A tyrosine exposed on a surface loop dominated this site, with paired antibody chains closing around it and acidic residues scattered nearby. It belongs to a pentapeptide repeat-containing protein from Paucilactobacillus nenjiangensis. The binder was an antibody Fv with a heavy chain (HC) and a light chain (LC), each numbered sequentially.

Target sequence: MNQATVDKMIVEHEQWLDDHETGNRADFSNLDLSSNSFAYHDLSYAIFDGANLSRADFEDDILNGTSFVGAIMIATDLSYAAMFGTDFQYAELTNAFVDDIYGAGVDFRHCLIDDFEEISQHISDARFDDEV

Starting design: VH: DVQLQESGPSLVKPSQTLSLTCSVTGDLVSSKLWSWIRKFPGNRLEYMGFVLHDGTTKYNPSLKSRISITRDTSKNQYYLDLNSVTTEDTATYYCANGRLDYWGQGTLVTVSA VL: DIVLTQSPATLSVTPGNSVSLSCRASQSLMESLHWYQQKSHESPRLLIKYAKFLESGIPSRFSGSGSGTDFTLSINSVETEDFGMYFCQQALTYLRTFGGGTKLEIK

Predicted starting complex, target first:
Amino acid sequence: MNQATVDKMIVEHEQWLDDHETGNRADFSNLDLSSNSFAYHDLSYAIFDGANLSRADFEDDILNGTSFVGAIMIATDLSYAAMFGTDFQYAELTNAFVDDIYGAGVDFRHCLIDDFEEISQHISDARFDDEV
Amino acid sequence: DVQLQESGPSLVKPSQTLSLTCSVTGDLVSSKLWSWIRKFPGNRLEYMGFVLHDGTTKYNPSLKSRISITRDTSKNQYYLDLNSVTTEDTATYYCANGRLDYWGQGTLVTVSA
Amino acid sequence: DIVLTQSPATLSVTPGNSVSLSCRASQSLMESLHWYQQKSHESPRLLIKYAKFLESGIPSRFSGSGSGTDFTLSINSVETEDFGMYFCQQALTYLRTFGGGTKLEIK
Repeated sequence: MNQATVDKMIVEHEQWLDDHETGNRADFSNLDLSSNSFAYHDLSYAIFDGANLSRADFEDDILNGTSFVGAIMIATDLSYAAMFGTDFQYAELTNAFVDDIYGAGVDFRHCLIDDFEEISQHISDARFDDEV
Repeated sequence: DVQLQESGPSLVKPSQTLSLTCSVTGDLVSSKLWSWIRKFPGNRLEYMGFVLHDGTTKYNPSLKSRISITRDTSKNQYYLDLNSVTTEDTATYYCANGRLDYWGQGTLVTVSA
Repeated sequence: DIVLTQSPATLSVTPGNSVSLSCRASQSLMESLHWYQQKSHESPRLLIKYAKFLESGIPSRFSGSGSGTDFTLSINSVETEDFGMYFCQQALTYLRTFGGGTKLEIK
């Protein structure tokens, strides 16, 4: 997607976080956002459901309550992100960069993850698929 | 490792503009978020604002009309300008990265007639 | 605006004893609170990230706890190098705010 359009949506989202009567909550659902940059922003409660986020940059973002349900996140950079109550159900997280992420109450059920050990270090009460 | 170094005058007269430079090594000013913070004589810390990798800024509302943070990516530096200073702006000024885990040494700026 | 209230303002302790420092937030931060130490003539030093995670290189006698609005920094067996100022800082928003600080001094 054109980065200038993405940047405008981010600005409006951050305005919405400051005052819900201004700006617009960002809804990036089902968009092709491969390789786009979202780094160094507050994207709390933004929606990325079903988006293609392959190689997208979320470095050092605030992602509290952000939804990535069913998103394609192959080689996505999530390093240094805060994620409290973030939803990754059904997401494809293969080769995602998860260095130094922090959070609690993150939902990883039904997703594809190849770096489970790193995620477990700093995420309290993370939800994974039940193994019986 | 990231290193930051503040430079600028140690004395500024009231009503003038306080101008400081932060020189960054070990990372690119063009790639990250960079902050200015100050500590008043009573040990109170105030986050002043930041500049993003794309030049976007956000400022503490208490300083909004007086503060400007800019950068020169070719010199790998970013800057603080604080207009119309008073003696209440006397403080130690720090530059720091966005996560506030790397800080400069700090520079004391005294505002006095 | 998110306001952080630290208490006590000054805490006197004999080296070898343990102390706890309080930080209370005006609204829930979840766990997005950091702790800093600043000794005389030094820059602030990050101790604890996200309420409880010890920064690399920080001695294990430091620990943090809390969530929501009530946070605690604990120092088990205070050493002489630990005296100085301690600040909490909210990381819920990019425009950070700091608490007023607690001075830890020798009794």

No laboratory affinities support what follows: structures and outcomes alike were computed.

The tyrosine was target Tyr40. In the starting model, HC Lys32, Leu33 and His53 packed against it, as did LC Tyr94. HC Arg99 paired with target Asp60, and HC Lys58 with target Asp18. LC Tyr50 lay against target Ala82, Phe84 and Tyr102, while LC Lys49 reached target Asp100 and Tyr102. Each candidate below was built on the running best, which at first was the starting design.

### Candidate 1: LC 91 and 94

The binder was altered by LC p.Ala91Phe and LC p.Tyr94His, both in CDR-L3. Ala91 had only grazed target Ile62. Tyr94 had packed on target Tyr40, His41, Asp42 and Ile62, and hydrogen-bonded to the backbone of Asp60. The predicted grip on the target was thereby greatly loosened, and the running best stood. No reliable placement emerged for the variant. Histidine's smaller ring may have covered less of this surface, but the bulk added at 91 could equally have been at fault.

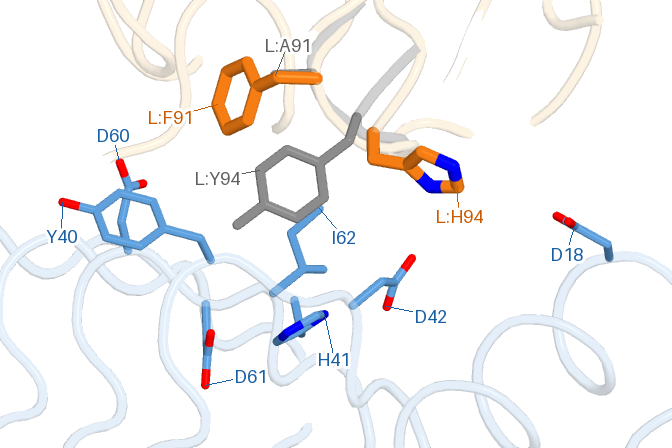
LC p.Tyr94His and p.Ala91Phe laid onto the earlier pose near target Tyr40, His41, Asp60 and Ile62, with old side chains gray, new ones orange and target residues blue. Only one of the repeated predictions is pictured each time, with dashes for its possible hydrogen bonds; the text follows the consensus of the predictions, so the two can differ.

### Candidate 2: HC 33 and 52, LC 32

This candidate combined HC p.Leu33Ile (CDR-H1), HC p.Leu52Pro (CDR-H2) and LC p.Ser32Asp (CDR-L1). Leu33 had packed on target Tyr40, Leu52 had lightly met Tyr40 and His41, and Ser32 had skimmed Phe84. The model suggested that the three changes together strongly hindered recognition of the target, so none was kept. The new contacts could not be read with confidence. Proline restricts the backbone and may have disturbed CDR-H2, though no single change was isolated.

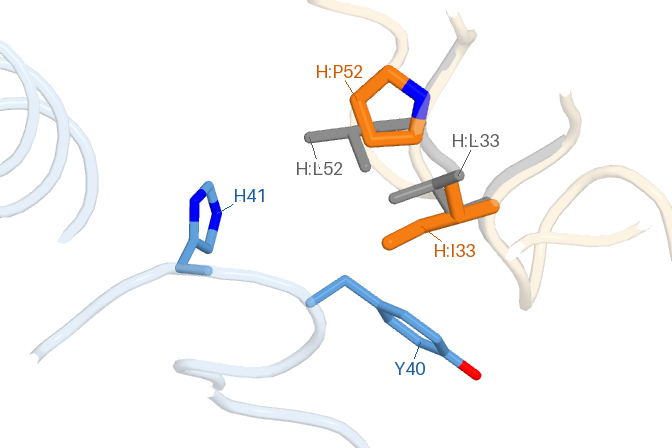
HC p.Leu33Ile and p.Leu52Pro laid onto the earlier pose beside target Tyr40 and His41.

### Candidate 3: LC 30 and 53

The changes were LC p.Met30Leu in CDR-L1, where methionine had packed on target Asn64 and Phe84, and LC p.Phe53Met in CDR-L2, where phenylalanine had packed on target Tyr102 and His122. With both applied, binding was predicted to go down sharply, and the running best was unchanged. The variant's position at the site remained uncertain. Losing the aromatic ring at 53, which had faced two ring-bearing target residues, was one plausible cause.

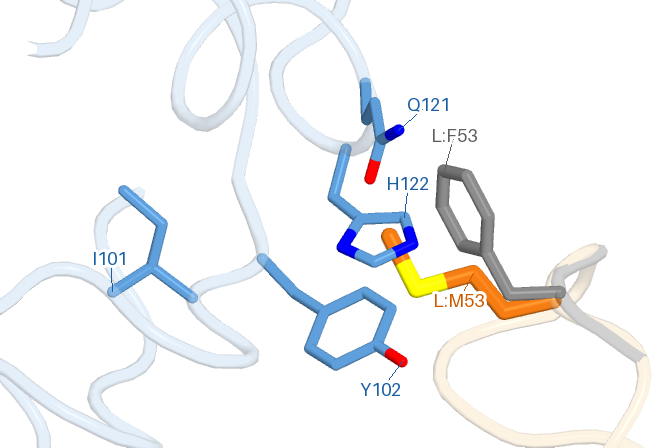
LC p.Phe53Met laid onto the earlier pose near target Tyr102 and His122.

### Candidate 4: LC 53 and 92

The binder was altered by LC p.Phe53Tyr and LC p.Leu92Phe. Phe53 had packed on target Tyr102 and His122; Leu92, in CDR-L3, had made slight contact with Asp42, Ile62 and Asn64. The predicted grip was thereby tightened, and both changes were carried forward. Tyr53 kept the packing and added a hydrogen bond to the backbone of target His122, while Phe92 touched its neighbors as lightly as before. The tyrosine's added polar group probably helped, although the pair was not separated.

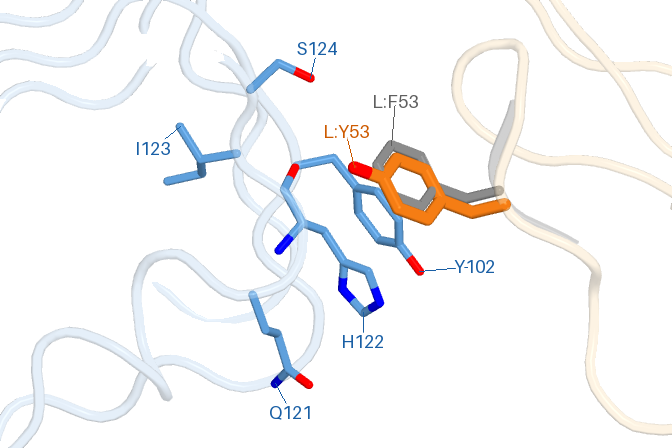
LC p.Phe53Tyr near target Tyr102, His122 and Ser124.

### Candidate 5: LC 50 and 53

LC p.Tyr50Leu was paired with LC p.Tyr53Phe, both in CDR-L2. Tyr50 had packed on target Ala82, Phe84 and Tyr102; Tyr53 had held Tyr102 and His122. The model suggested that this pair severely hindered recognition, and neither change was adopted. It gave no dependable view of the new contacts. Because the starting design had carried Phe53, the loss of the ring at 50 seemed the likelier cause, without being proved so.

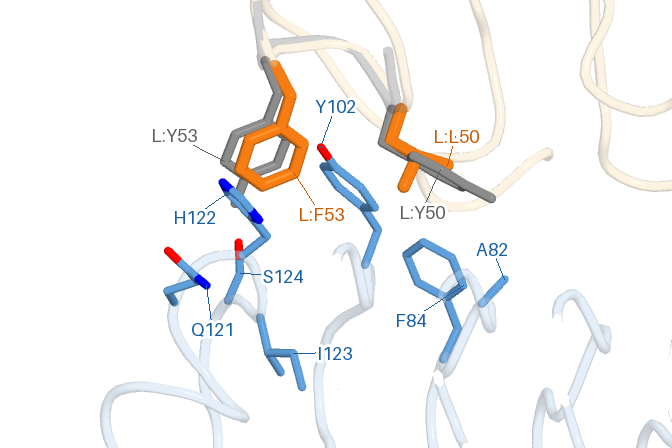
LC p.Tyr50Leu and p.Tyr53Phe laid onto the earlier pose near target Ala82, Phe84, Tyr102 and His122.

### Candidate 6: HC 33 and LC 32

HC p.Leu33Ile was combined with LC p.Ser32Gly. Leu33 had packed on target Tyr40, and Ser32 had only brushed Phe84. If both were applied, binding was predicted to fall steeply; the running best was retained. The altered interface was not resolved confidently. Isoleucine is close to leucine in size and polarity, so the earlier contacts did not explain so large a loss.

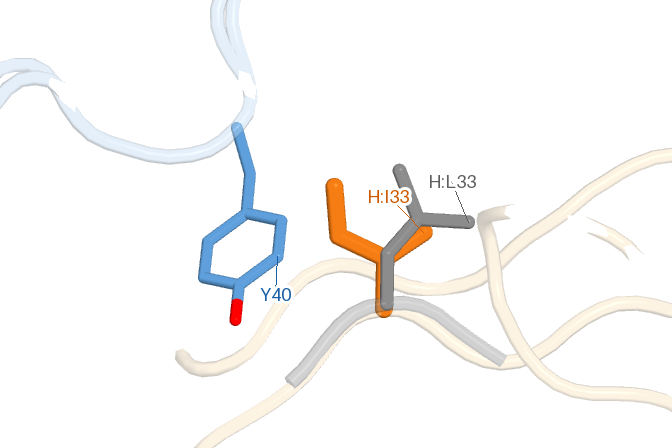
HC p.Leu33Ile laid onto the earlier pose against target Tyr40.

### Candidate 7: HC 99, LC 32 and 49

The binder was altered by HC p.Arg99His (CDR-H3), LC p.Ser32Arg and LC p.Lys49Asn (framework). Arg99 had packed on target Asp60 and Tyr80 and formed a salt bridge with Asp60. Lys49 had packed on and hydrogen-bonded to Tyr102, while Ser32 had grazed Phe84. The predicted grip was thereby loosened by a wide margin, and all three changes were dropped. The model left the new arrangement unsettled. Weaker positive charge at 99 and its loss at 49 would suit this acidic surface poorly, but the contributions remained entangled.

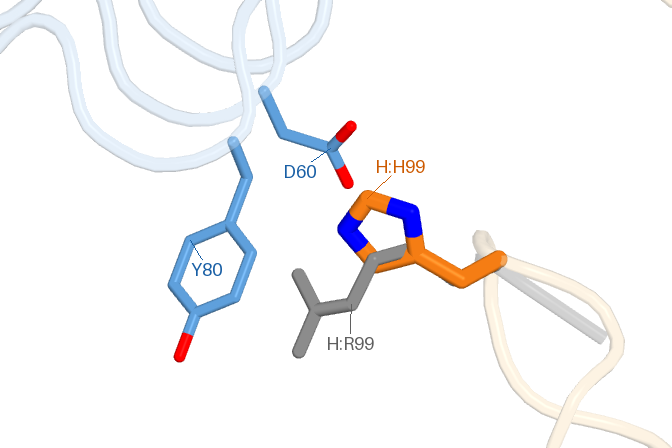
HC p.Arg99His laid onto the earlier pose near target Asp60 and Tyr80.

### Candidate 8: HC 33 and LC 50

HC p.Leu33Val shortened a side chain that had packed on target Tyr40. LC p.Tyr50Ile replaced the ring that had packed on target Ala82, Phe84 and Tyr102. The model suggested that together they greatly hindered recognition, leaving the running best in place. No trustworthy contacts could be assigned. Both changes removed bulk from packed positions, which probably weakened the fit.

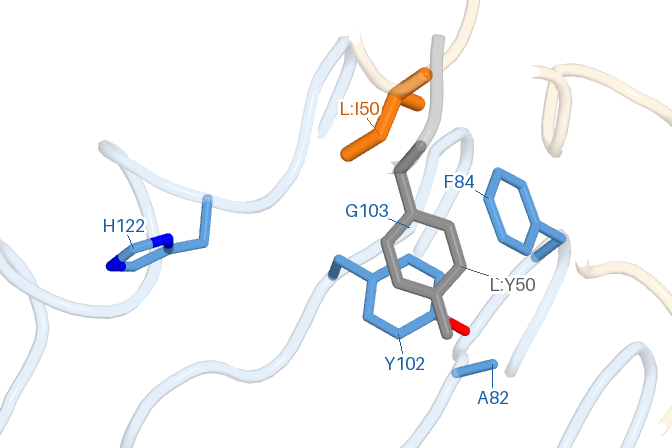
LC p.Tyr50Ile near target Ala82, Phe84, Tyr102 and His122.

### Candidate 9: LC 32, 50 and 52

Three LC changes were made: p.Ser32Asp, p.Tyr50Trp and p.Lys52Glu. Ser32 had lightly met target Phe84, Tyr50 had packed on Ala82, Phe84 and Tyr102, and Lys52 in CDR-L2 had hydrogen-bonded to Ser124. With all three applied, binding was predicted to drop heavily, and none was kept. The model could not place the result securely. Two new negative charges near an acidic target surface were a likely burden, though the larger ring at 50 may also have contributed.

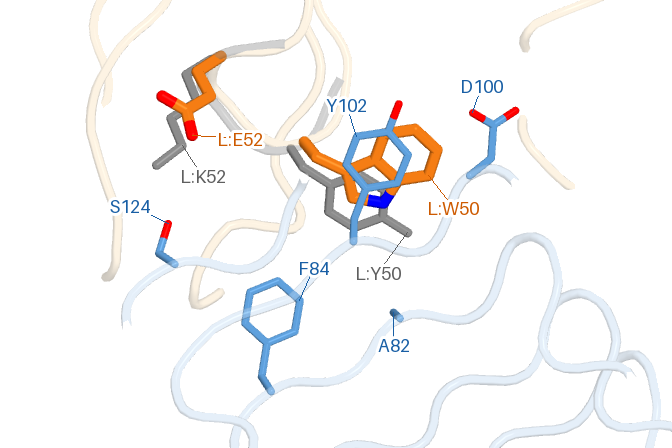
LC p.Tyr50Trp and p.Lys52Glu laid onto the earlier pose near target Phe84, Asp100, Tyr102 and Ser124.

### Candidate 10: HC 53 and LC 30

The binder was altered by HC p.His53Tyr, in CDR-H2, and LC p.Met30Leu. His53 had packed on target Tyr40, and Met30 on Phe84. The predicted grip was thereby kept about as it was, so the running best was not replaced. Tyr53 still packed on Tyr40 and gained a hydrogen bond to target Ser37; Leu30 still packed on Phe84. The extra bond apparently brought no net benefit.

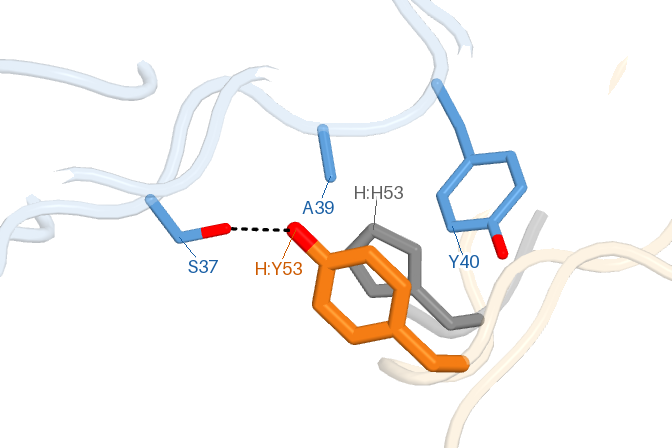
HC p.His53Tyr near target Ser37, Ala39 and Tyr40.

### Candidate 11: HC 31 and LC 94

HC p.Ser31Asn altered a CDR-H1 residue that had barely reached target Tyr40. LC p.Tyr94Lys replaced the tyrosine that had packed on Tyr40, His41, Asp42 and Ile62 and hydrogen-bonded to the backbone of Asp60. The model suggested that the pair greatly enhanced recognition, and both changes joined the running best. Lys94 kept that hydrogen bond and most of the packing, losing Asp42 but gaining a salt bridge with Asp60. Asn31 had no lasting contact. The new charge pairing was therefore the likelier source of the gain, though it was not tested alone.

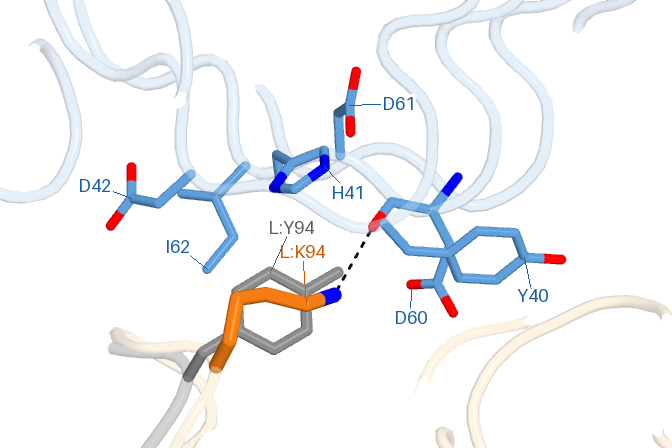
LC p.Tyr94Lys near target Tyr40, His41, Asp60 and Ile62.

### Candidate 12: HC 53 and 54

HC p.His53Asn and HC p.Asp54Asn were introduced together in CDR-H2. His53 had packed on target Tyr40; Asp54 had sat close to Asp7, a residue of like charge. With both applied, binding was predicted to stay roughly flat, and the running best remained. Asn53 lost steady contact, while Asn54 just met Asp7. Relief from charge repulsion may have offset the lost packing.

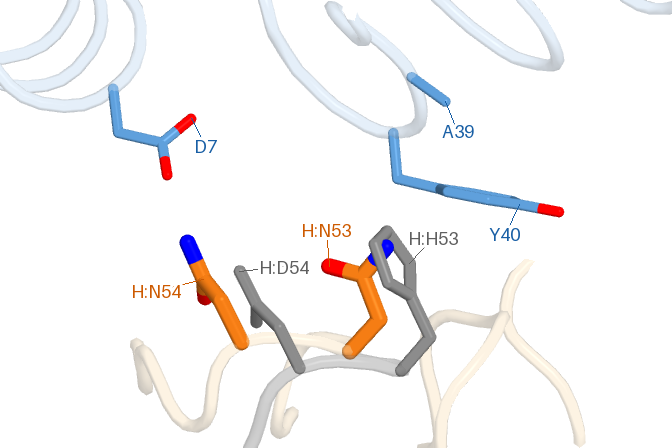
HC p.His53Asn and p.Asp54Asn near target Asp7, Ala39 and Tyr40.

### Candidate 13: HC 32 and 33, LC 50

The binder was altered by HC p.Lys32Thr, HC p.Leu33Asn and LC p.Tyr50Ser. Both HC residues had packed on target Tyr40, and LC Tyr50 on Ala82, Phe84 and Tyr102. The predicted grip was thereby loosened severely, and the changes were discarded. The new interface could not be defined reliably. Smaller side chains at three packing positions probably left the target poorly covered.

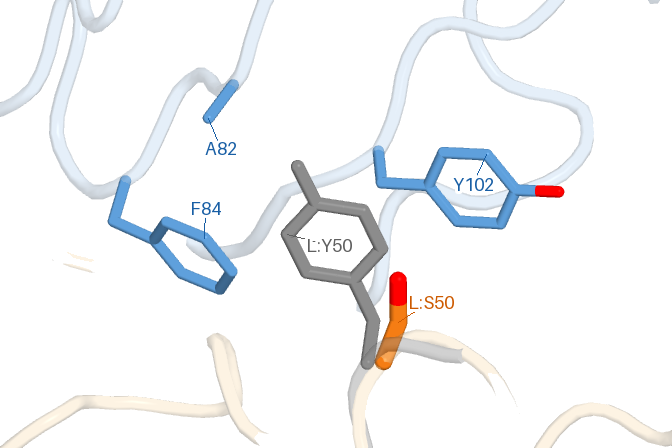
LC p.Tyr50Ser laid onto the earlier pose near target Ala82, Phe84 and Tyr102.

### Candidate 14: HC 52, 53 and 54

HC p.Leu52Asn was added to the p.His53Asn and p.Asp54Asn pair from candidate 12. Leu52 and His53 had packed on target Tyr40, and Asp54 had faced Asp7. The model suggested that the trio enhanced recognition, and all three changes were carried forward. Asn52 hydrogen-bonded to the backbone of Tyr40 and to His41, also packing on His41. Asn53 hydrogen-bonded to the backbone of Ala39 and to His41, while Asn54 lightly met Asp7, Val11 and His41. Since the pair alone had been neutral, p.Leu52Asn made the difference in this setting, probably through its polar contacts.

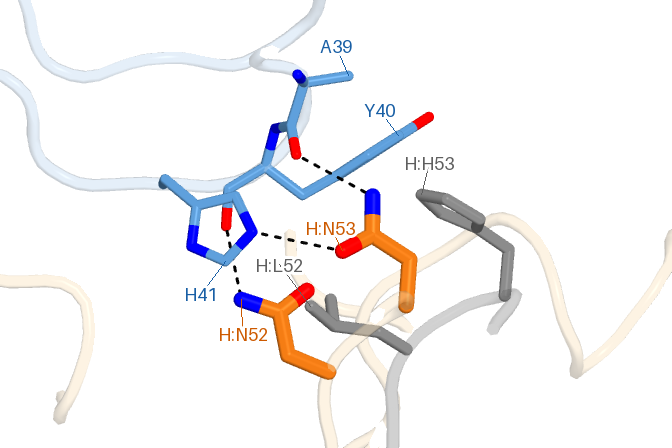
HC p.Leu52Asn and p.His53Asn near target Ala39, Tyr40 and His41.

### Candidate 15: HC 32, LC 49 and 53

HC p.Lys32Tyr, LC p.Lys49Arg and LC p.Tyr53Arg were combined. Lys32 had packed on target Tyr40. Lys49 had bridged to Asp100 and both packed on and hydrogen-bonded to Tyr102. Tyr53 had packed on Tyr102 and His122, with a hydrogen bond to the His122 backbone. With all three applied, binding was predicted to go down sharply, and the running best was kept.

Tyr32 still packed on Tyr40. Arg53 kept its packing and hydrogen-bonded to His122 and to the backbones of Asp100 and Ile101. Elsewhere, HC Arg99 gained a salt bridge with Glu59, and LC Glu31 gained packing and a hydrogen bond to Tyr102. Arg49, however, lost steady contact, and LC Lys52 lost its bond to Ser124. Losing the Lys49 contacts may have mattered most, but the gains left the size of the drop only partly explained.

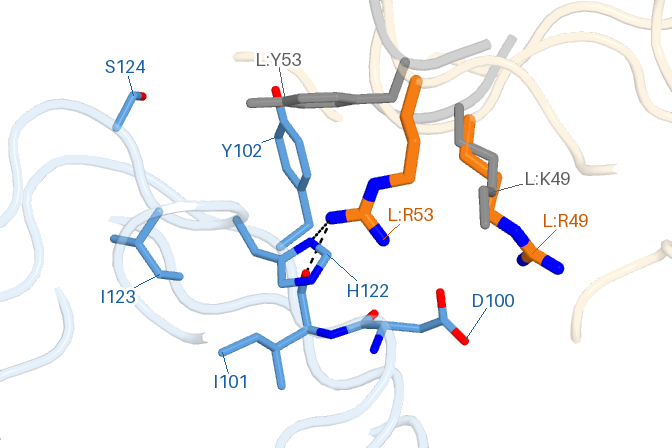
LC p.Lys49Arg and p.Tyr53Arg near target Asp100, Tyr102, His122 and Ser124.

### The resulting design

The overall best was candidate 14, predicted to bind far better than the starting design. It carried HC p.Ser31Asn, p.Leu52Asn, p.His53Asn and p.Asp54Asn, with LC p.Phe53Tyr, p.Leu92Phe and p.Tyr94Lys.

Final design: VH: DVQLQESGPSLVKPSQTLSLTCSVTGDLVSNKLWSWIRKFPGNRLEYMGFVNNNGTTKYNPSLKSRISITRDTSKNQYYLDLNSVTTEDTATYYCANGRLDYWGQGTLVTVSA VL: DIVLTQSPATLSVTPGNSVSLSCRASQSLMESLHWYQQKSHESPRLLIKYAKYLESGIPSRFSGSGSGTDFTLSINSVETEDFGMYFCQQAFTKLRTFGGGTKLEIK

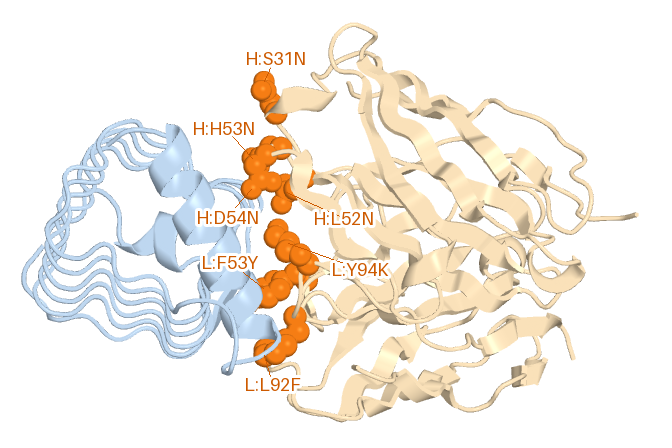
The whole final complex, with the target pale blue, the binder pale orange and the side chains that differ from the start shown as orange spheres.

### What this target wanted from a binder

The predictions favored positive charge facing target Asp60: HC Arg99 and LC Lys94 both paired with it in the final model. LC Lys49, near Asp100 and Tyr102, also looked worth keeping, since asparagine and even arginine appeared only in much weaker candidates. HC Lys58 paired with Asp18 but was never varied.

Around target Tyr40, they favored keeping HC Lys32 and Leu33. Every replacement tried there accompanied a large predicted loss, though always alongside other changes. Polar side chains suited CDR-H2, where asparagine at 52 added value once 53 and 54 were also asparagine.

On the LC side, tyrosine was the favored residue at 50, against Ala82, Phe84 and Tyr102; leucine, isoleucine, tryptophan and serine all came with large losses, none tested alone. An aromatic residue suited 53, with tyrosine the best supported. Leucine at 30 was tolerated in one pairing but not in another.

The predictions advised against adding acidic residues near this surface, shrinking the packed positions, or altering LC Ser32, whose slight contact did not explain the losses that accompanied its changes. HC Asn31 and LC Phe92 were carried along without clear evidence that either helped.